The target was a bacterial glutaredoxin 2, a member of a family of small thiol-disulfide redox proteins. The site lay across a short helix with acidic and hydrophobic side chains, the loop after it and a neighbouring strand region.

Target sequence: MGSTFLILYSKPGCHLCEGLQEKLTQVNQPKFILEIRDITTREDWFAVYQYEIPVLCQKLQDREKPLPRLSPRASVKQLEQMLQKYLI

Starting nanobody sequence: EVQLVESGGGLVQPGRSLTLSCAASGFITDDDVMGWYRQAPGKQRELVAAIRRGRTHAADSVKGRFTISRDNAKNSIYLQMNSLRPEDTALYYCAAITLGDDIRTYWGQGTQVTVSS

This is the structural model for those sequences.
Amino acid sequence: MGSTFLILYSKPGCHLCEGLQEKLTQVNQPKFILEIRDITTREDWFAVYQYEIPVLCQKLQDREKPLPRLSPRASVKQLEQMLQKYLI
Amino acid sequence: EVQLVESGGGLVQPGRSLTLSCAASGFITDDDVMGWYRQAPGKQRELVAAIRRGRTHAADSVKGRFTISRDNAKNSIYLQMNSLRPEDTALYYCAAITLGDDIRTYWGQGTQVTVSS
């Protein structure tokens, strides 16, 4: 029974990223530890994600598992349901 | 599984050019990221250049001098290194970041580039 780790790839000024981050702070279940990665601070993150952000992944021991994208209009409840379905 | 084989490293004089090659095996598509990283002794590994769907990115330290390209038919990437400087001396790694169901990074063994008089 280990902790669940999520990564949100983001950057300052990305409104969709800010919206998702805000919803993530409101999630009650499941429990997780969230790492925010500002892609402007690492050139390799920027190269991979600059046209894809926001990207939400589950961090696993040897890989990152991208989670499904939700509509920007999706509710916190829909976000909770997606997390409950896809986290491993 | 993806395997990456680099070639083209060597000892060159400052101001000269060198081309690195990386042949990939395994399942890689144009949606996946391929790139070159380098690591000098005592320094952290840093991105040099990356390519995905024909779009390229180069680190500020090499912009205008290094160009990454991709040949999808040969499943290969290249790094054209012009106007080489001693500070470009490093072990150069090919990398592939596959963006399928999981995000995974594969590394080559590295090829040494030494720029010295």

All structures and binding changes here were computed from predicted interfaces, and none was measured. Residues are numbered sequentially along each chain, without an antibody numbering scheme.

At the outset, the nanobody's V33 in CDR1, Y37 and L47 in the framework, and H57 in CDR2 covered the target helix. Its R52 and R55 met the following loop, while CDR3 ran beside target R63 to P66.

## Candidate 1

Swapping in V33Q, H57D and A59N together lowered predicted affinity. V33 had rested on target V48 and H57 on F46 and A47, while A59 in CDR2 grazed E43. The variant could not be placed reliably. Polar groups may have suited the hydrophobic patch poorly, but no single swap could be blamed, and the starting design remained the running best.

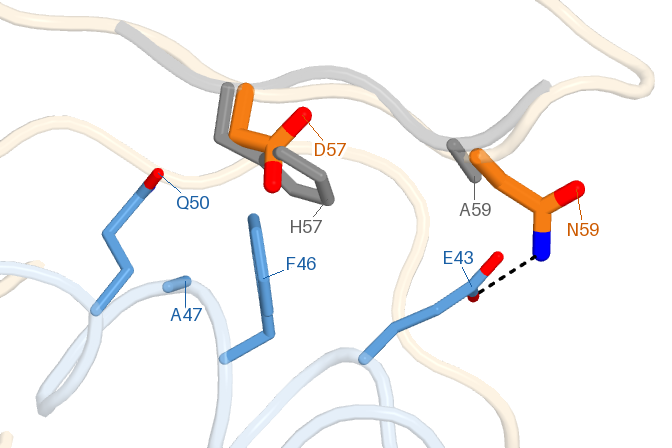
H57D and A59N are shown near target E43, F46, A47 and Q50, with old side chains gray, new ones orange and target residues blue. The close-ups each come from a single predicted structure, whose polar contacts are dashed; some don't hold up in repeat predictions, and the text doesn't count them.

## Candidate 2

With D101E and D102E in CDR3, predicted binding improved. Position 101 still only brushed target K65 and P66, and 102 still lay against R63 in a salt bridge. An extra methylene might have let the acids sit more comfortably, though the unchanged contacts did not explain the gain. Both swaps were carried forward.

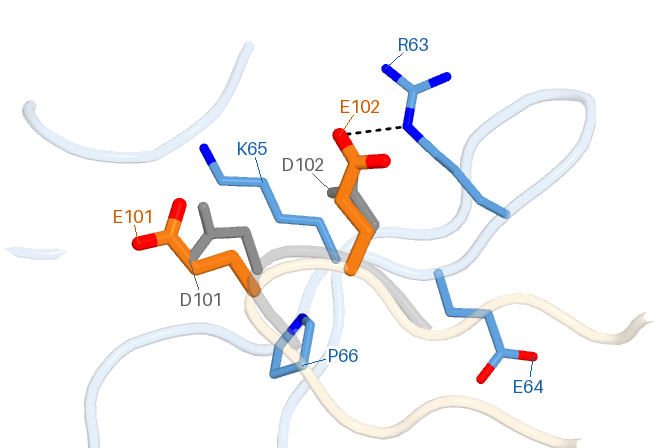
D101E and D102E are shown beside target R63, E64, K65 and P66.

## Candidate 3

H57F, A59D and I97F were predicted to destabilize the complex greatly. H57 had lain on target F46 and A47, with A59 just reaching E43 and CDR3's I97 just reaching V48. No dependable arrangement emerged afterwards. An acid near E43 or crowding by the phenyl rings could have been responsible, and the set was dropped.

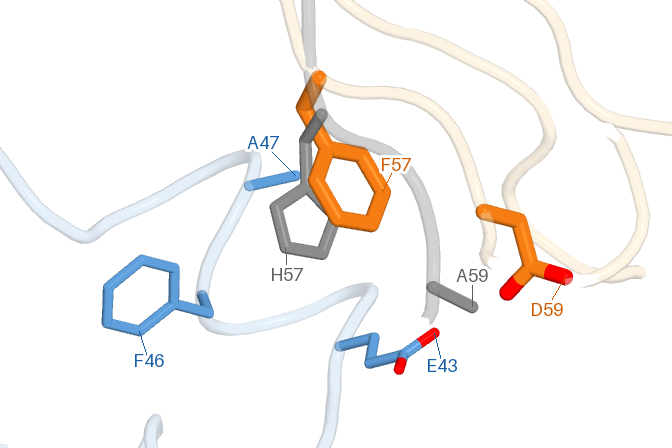
H57F and A59D appear with target E43, F46 and A47.

## Candidate 4

H57Y alone gave much lower predicted affinity. The histidine's contact with target F46 and A47 gave way to an uncertain binding geometry. Perhaps the larger ring was hard to accommodate in this version of the nanobody. Candidate 2 remained the running best.

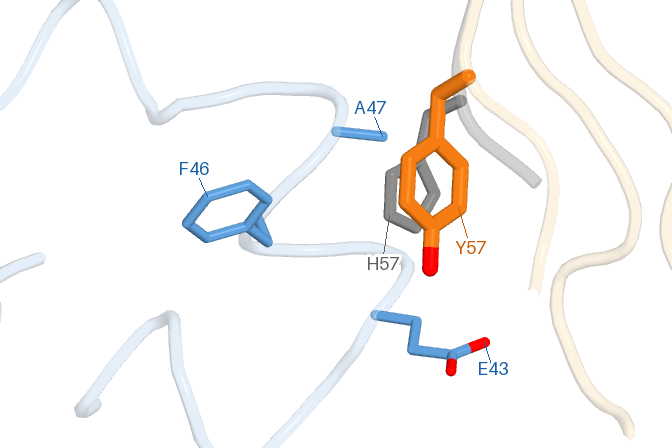
H57Y is drawn against target E43, F46 and A47.

## Candidate 5

I97L was expected to reduce affinity sharply. The isoleucine had only skimmed target V48, yet moving its branch point left the complex without a trustworthy model. So light a contact did not account for the loss, and I97 stayed.

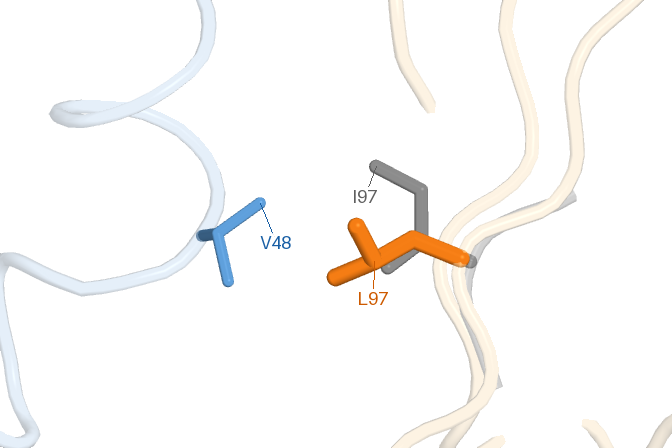
I97L is shown next to target V48.

## Candidate 6

Predicted binding was greatly reduced by E102Q. The glutamate had leaned on target R63 and paired with its charge, whereas the amide variant had no well-defined placement. Since the two side chains are similar in shape, the glutamate probably depended on that charge for its contribution. The swap was discarded.

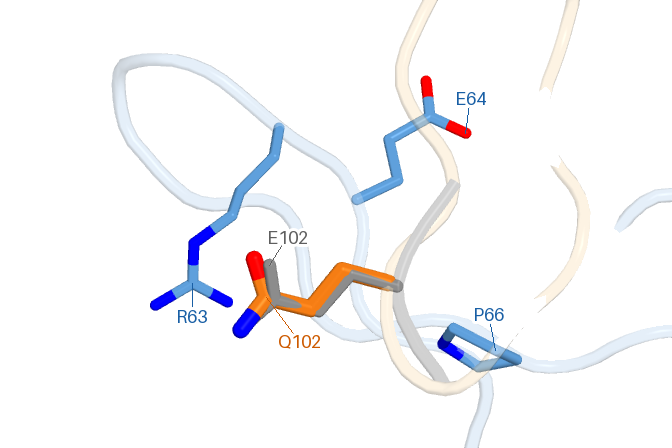
E102Q appears beside target R63, E64 and P66.

## Candidate 7

The combination of R55Y, H57E and I103L left predicted affinity far lower. R55 had contacted target Y51, and H57 had covered F46 and A47. I103 had nestled against target Y49 and P66, with a backbone-to-backbone hydrogen bond to E64. With all these regions altered and the new geometry uncertain, the cause could not be assigned, and nothing was kept.

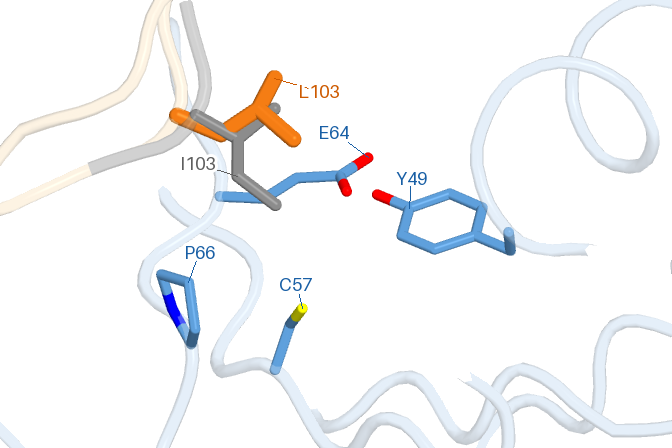
I103L is shown near target Y49, C57, E64 and P66, with the variant laid onto the earlier design's pose.

## Candidate 8

Together, H57Y, L99F and E102Y were expected to enhance affinity greatly. Y57 retained the contact with target F46 and A47 and also reached E43, hydrogen bonding to it. In CDR3, F99 settled onto target V48, which leucine had only grazed. Y102 gave up the salt bridge but spread across target L60, R63, K65 and I88, where aliphatic groups and the long stems of basic residues could cradle a ring.

Elsewhere, binder Y37 and L47 lost contact with target D44. Binder R52 exchanged its salt bridge to E52 for packing there and a hydrogen bond to the V48 backbone, while binder D31 came near the like-charged E52.

Broader aromatic packing plausibly drove the gain, but no swap could take sole credit. H57Y had been strongly unfavourable alone, so its effect apparently depended on its companions or was outweighed by them. All three entered the running best.

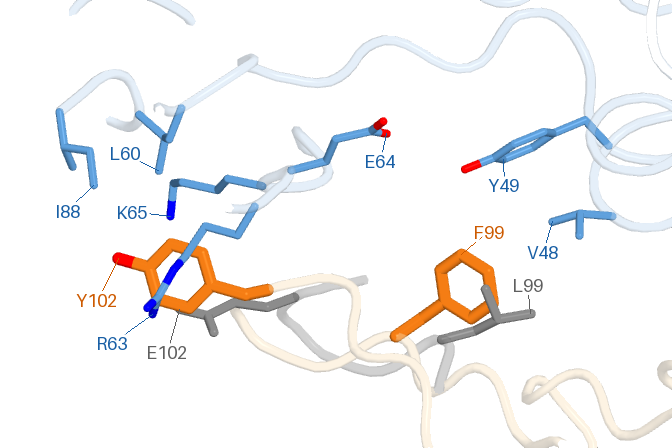
E102Y and L99F are drawn with target V48, Y49, L60, R63, K65 and I88.

## Candidate 9

T29S, I97Y and Y102D reduced predicted binding by a wide margin. Position 29 in CDR1 made no lasting contact either way, and Y97 gained firmer contact with target V48. D102, however, left the L60, R63, K65 and I88 surface and merely brushed target P68. Binder R52 also returned to its E52 salt bridge, losing the V48 hydrogen bond. Removal of the ring at 102 seemed the likeliest cause, though it was not isolated. Candidate 8 stood.

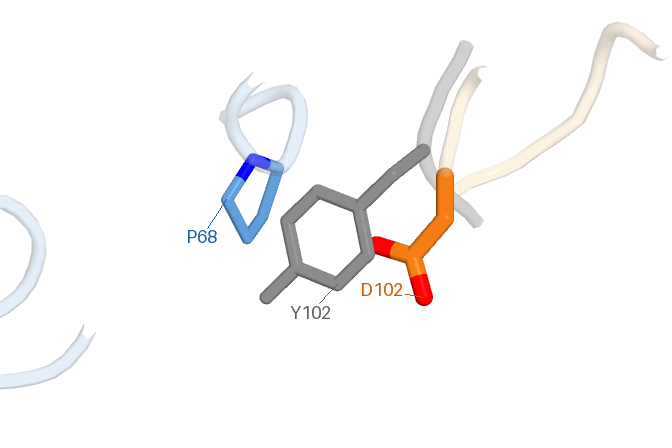
Y102D is shown near target P68, with the old binder laid onto the new pose.

## Candidate 10

E101P was predicted to destabilize the complex substantially. In the running best, E101 had come to form a salt bridge with target K65, whereas proline made only glancing contact with K65 and P66. Binder D31 no longer sat close to target E52, but any relief was insufficient. The lost charge pair, or proline's constraint on the loop, probably explained the result, and E101 was retained.

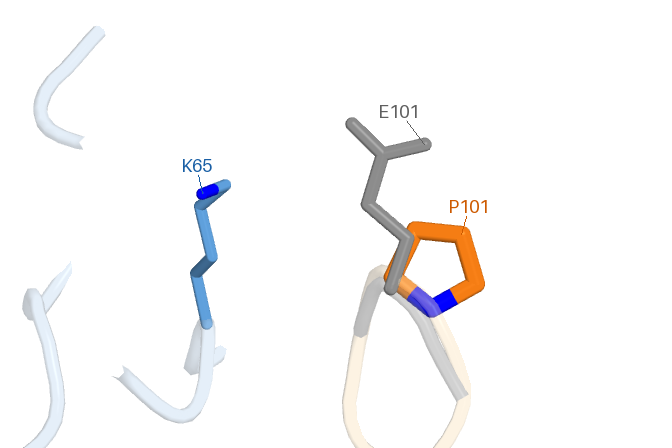
E101P appears next to target K65.

## Candidate 11

Predicted affinity fell steeply with R52F, G100W and I103Y. R52 had hydrogen bonded to the target V48 backbone, G100 had skirted P66, and I103 had held E64 and P66. No reliable complex was obtained. A phenyl side chain cannot donate that hydrogen bond, and the bulky CDR3 rings may have crowded the strand. None was adopted.

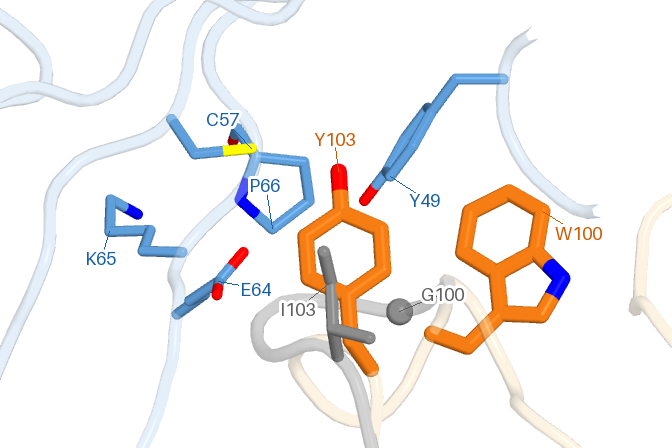
I103Y and G100W are shown near target Y49, C57, E64, K65 and P66, with the variant superposed on the earlier design's pose.

## Candidate 12

R53G, Y102W and I103R were expected to reduce affinity markedly. Glycine removed the CDR2 side chain that had formed a salt bridge with target E52. Tryptophan enlarged the ring that had faced target L60 and I88, and arginine put a charge where I103 had met E64 and P66. Any of these might have hurt, but the variant's placement was too uncertain to tell, and it was set aside.

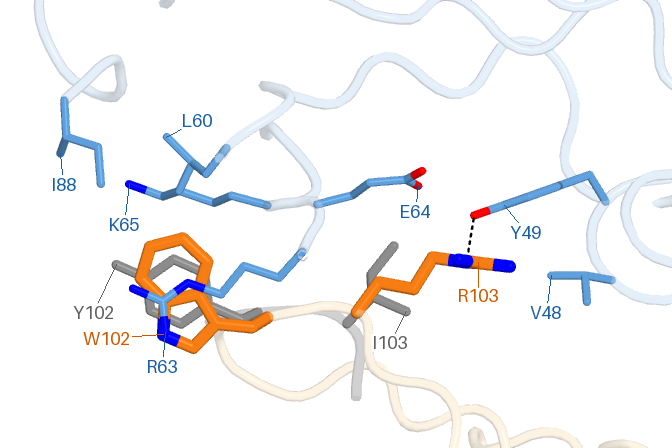
Y102W and I103R appear among target Y49, L60, R63, E64, K65 and I88.

## Candidate 13

With F99V and E101Q, predicted affinity was much lower. F99 had pressed on target V48 and E101 had paired with K65, and the variant found no convincing binding mode. Shorter hydrophobic reach and lost charge were both plausible causes, the latter consistent with E101P. The running best was unchanged.

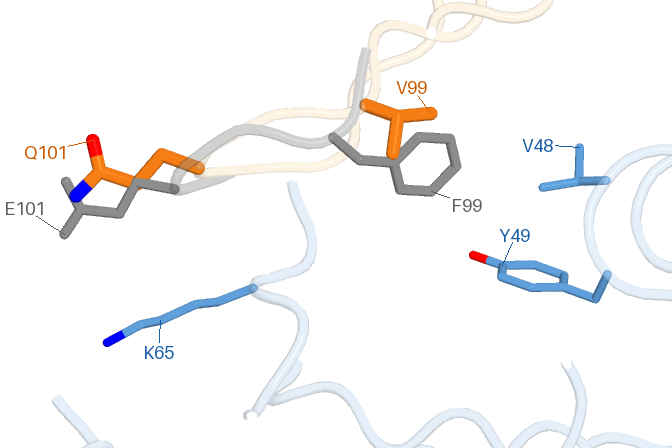
E101Q and F99V are drawn with target V48, Y49 and K65.

## Candidate 14

Y102F improved predicted binding. Phenylalanine covered the same target residues as tyrosine, namely L60, R63, K65 and I88. Only the hydroxyl had gone, suggesting that the ring did the useful work and that the polar group cost something to desolvate. This candidate became the running best.

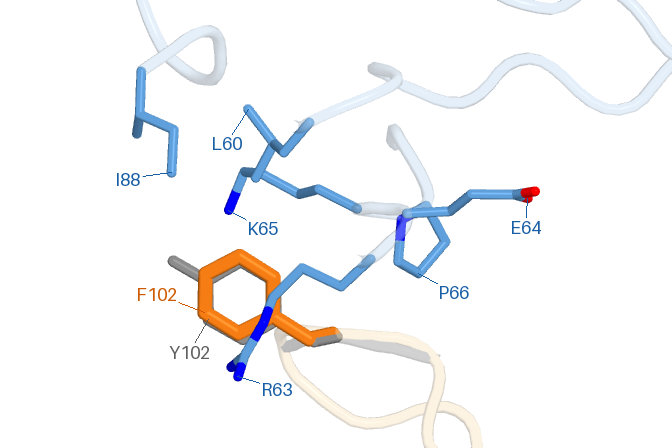
Y102F is shown amid target L60, R63, E64, K65, P66 and I88.

## Candidate 15

The CDR2 swaps R52K, Y57L and A59E were predicted to destabilize the complex severely. R52 had hydrogen bonded to the target V48 backbone and Y57 to E43, with A59 at the edge of that acid. The new contacts could not be established. Lysine may not have matched arginine's geometry, leucine lacked the hydroxyl, and E59 could have repelled E43. The set was not kept.

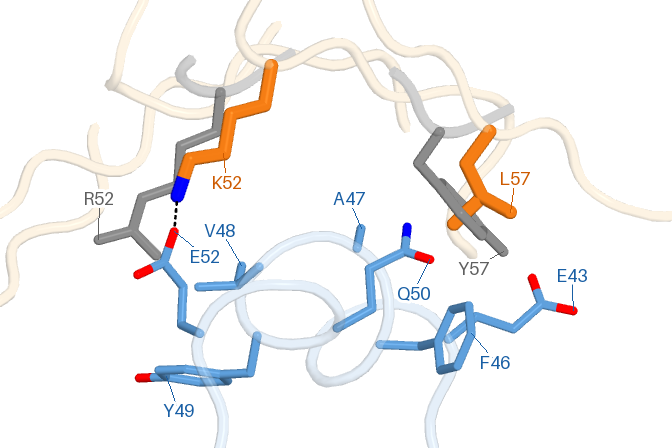
Y57L and R52K appear with target E43, F46, A47, V48 and E52.

## Candidate 16

R52E and F99L greatly reduced predicted binding. R52 had lain against target E52 while bonding to the V48 backbone, and F99 by then touched V48 and Y49 only lightly. The variant could not be positioned with confidence. Charge reversal beside target E52 was the more obvious suspect, although F99L could have contributed, and both were dropped.

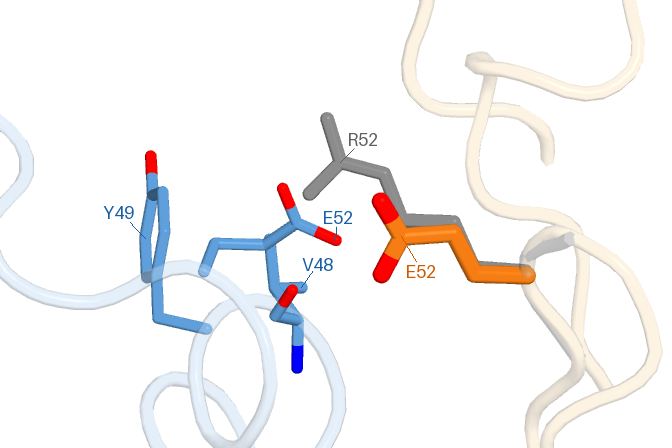
R52E is shown near target V48, Y49 and E52, with the variant laid onto the earlier design's pose.

## The overall best

Candidate 14 was the best design, with a confidently modelled interface and far higher predicted affinity than the start. It carried H57Y, L99F, D101E and D102F.

Final sequence: EVQLVESGGGLVQPGRSLTLSCAASGFITDDDVMGWYRQAPGKQRELVAAIRRGRTYAADSVKGRFTISRDNAKNSIYLQMNSLRPEDTALYYCAAITFGEFIRTYWGQGTQVTVSS

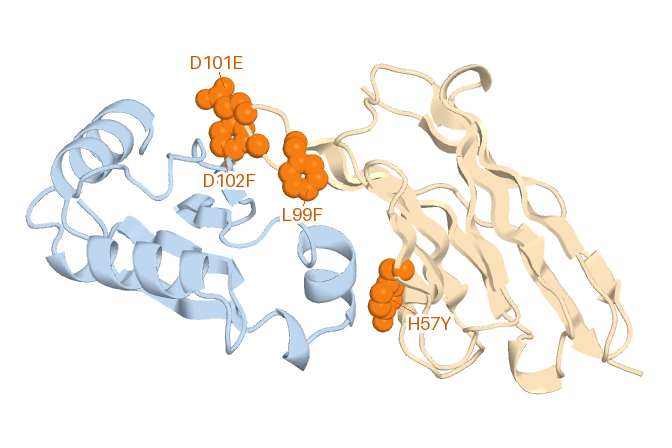
The whole final complex is shown with the target pale blue, the binder pale orange and side chains that differ from the start as orange spheres.

## What this target wants

In CDR3, the predictions favoured a ring at 102 against target L60, R63, K65 and I88, with phenylalanine ahead of tyrosine. They also favoured glutamate at 101, paired with target K65, and isoleucine over leucine at 97. Binder I103 held the strand through packing and a backbone hydrogen bond, and F99 sat near target V48, though neither was varied alone.

Along the target helix and loop, the favoured design placed the small hydrophobic V33 on V48 and Y57 across E43, F46 and A47, the tyrosine succeeding only alongside the aromatic CDR3 swaps. Binder R52 and R53 met target E52, with R52 also bonding to the V48 backbone, and R55 rested on target Y51.

The predictions argued against proline at 101 and against simply neutralizing an acid at 102. Less directly, since these swaps came in groups, they disfavoured acids at binder 52, 57 or 59, facing the target's acidic helix and loop, and bulkier or charged replacements for I103.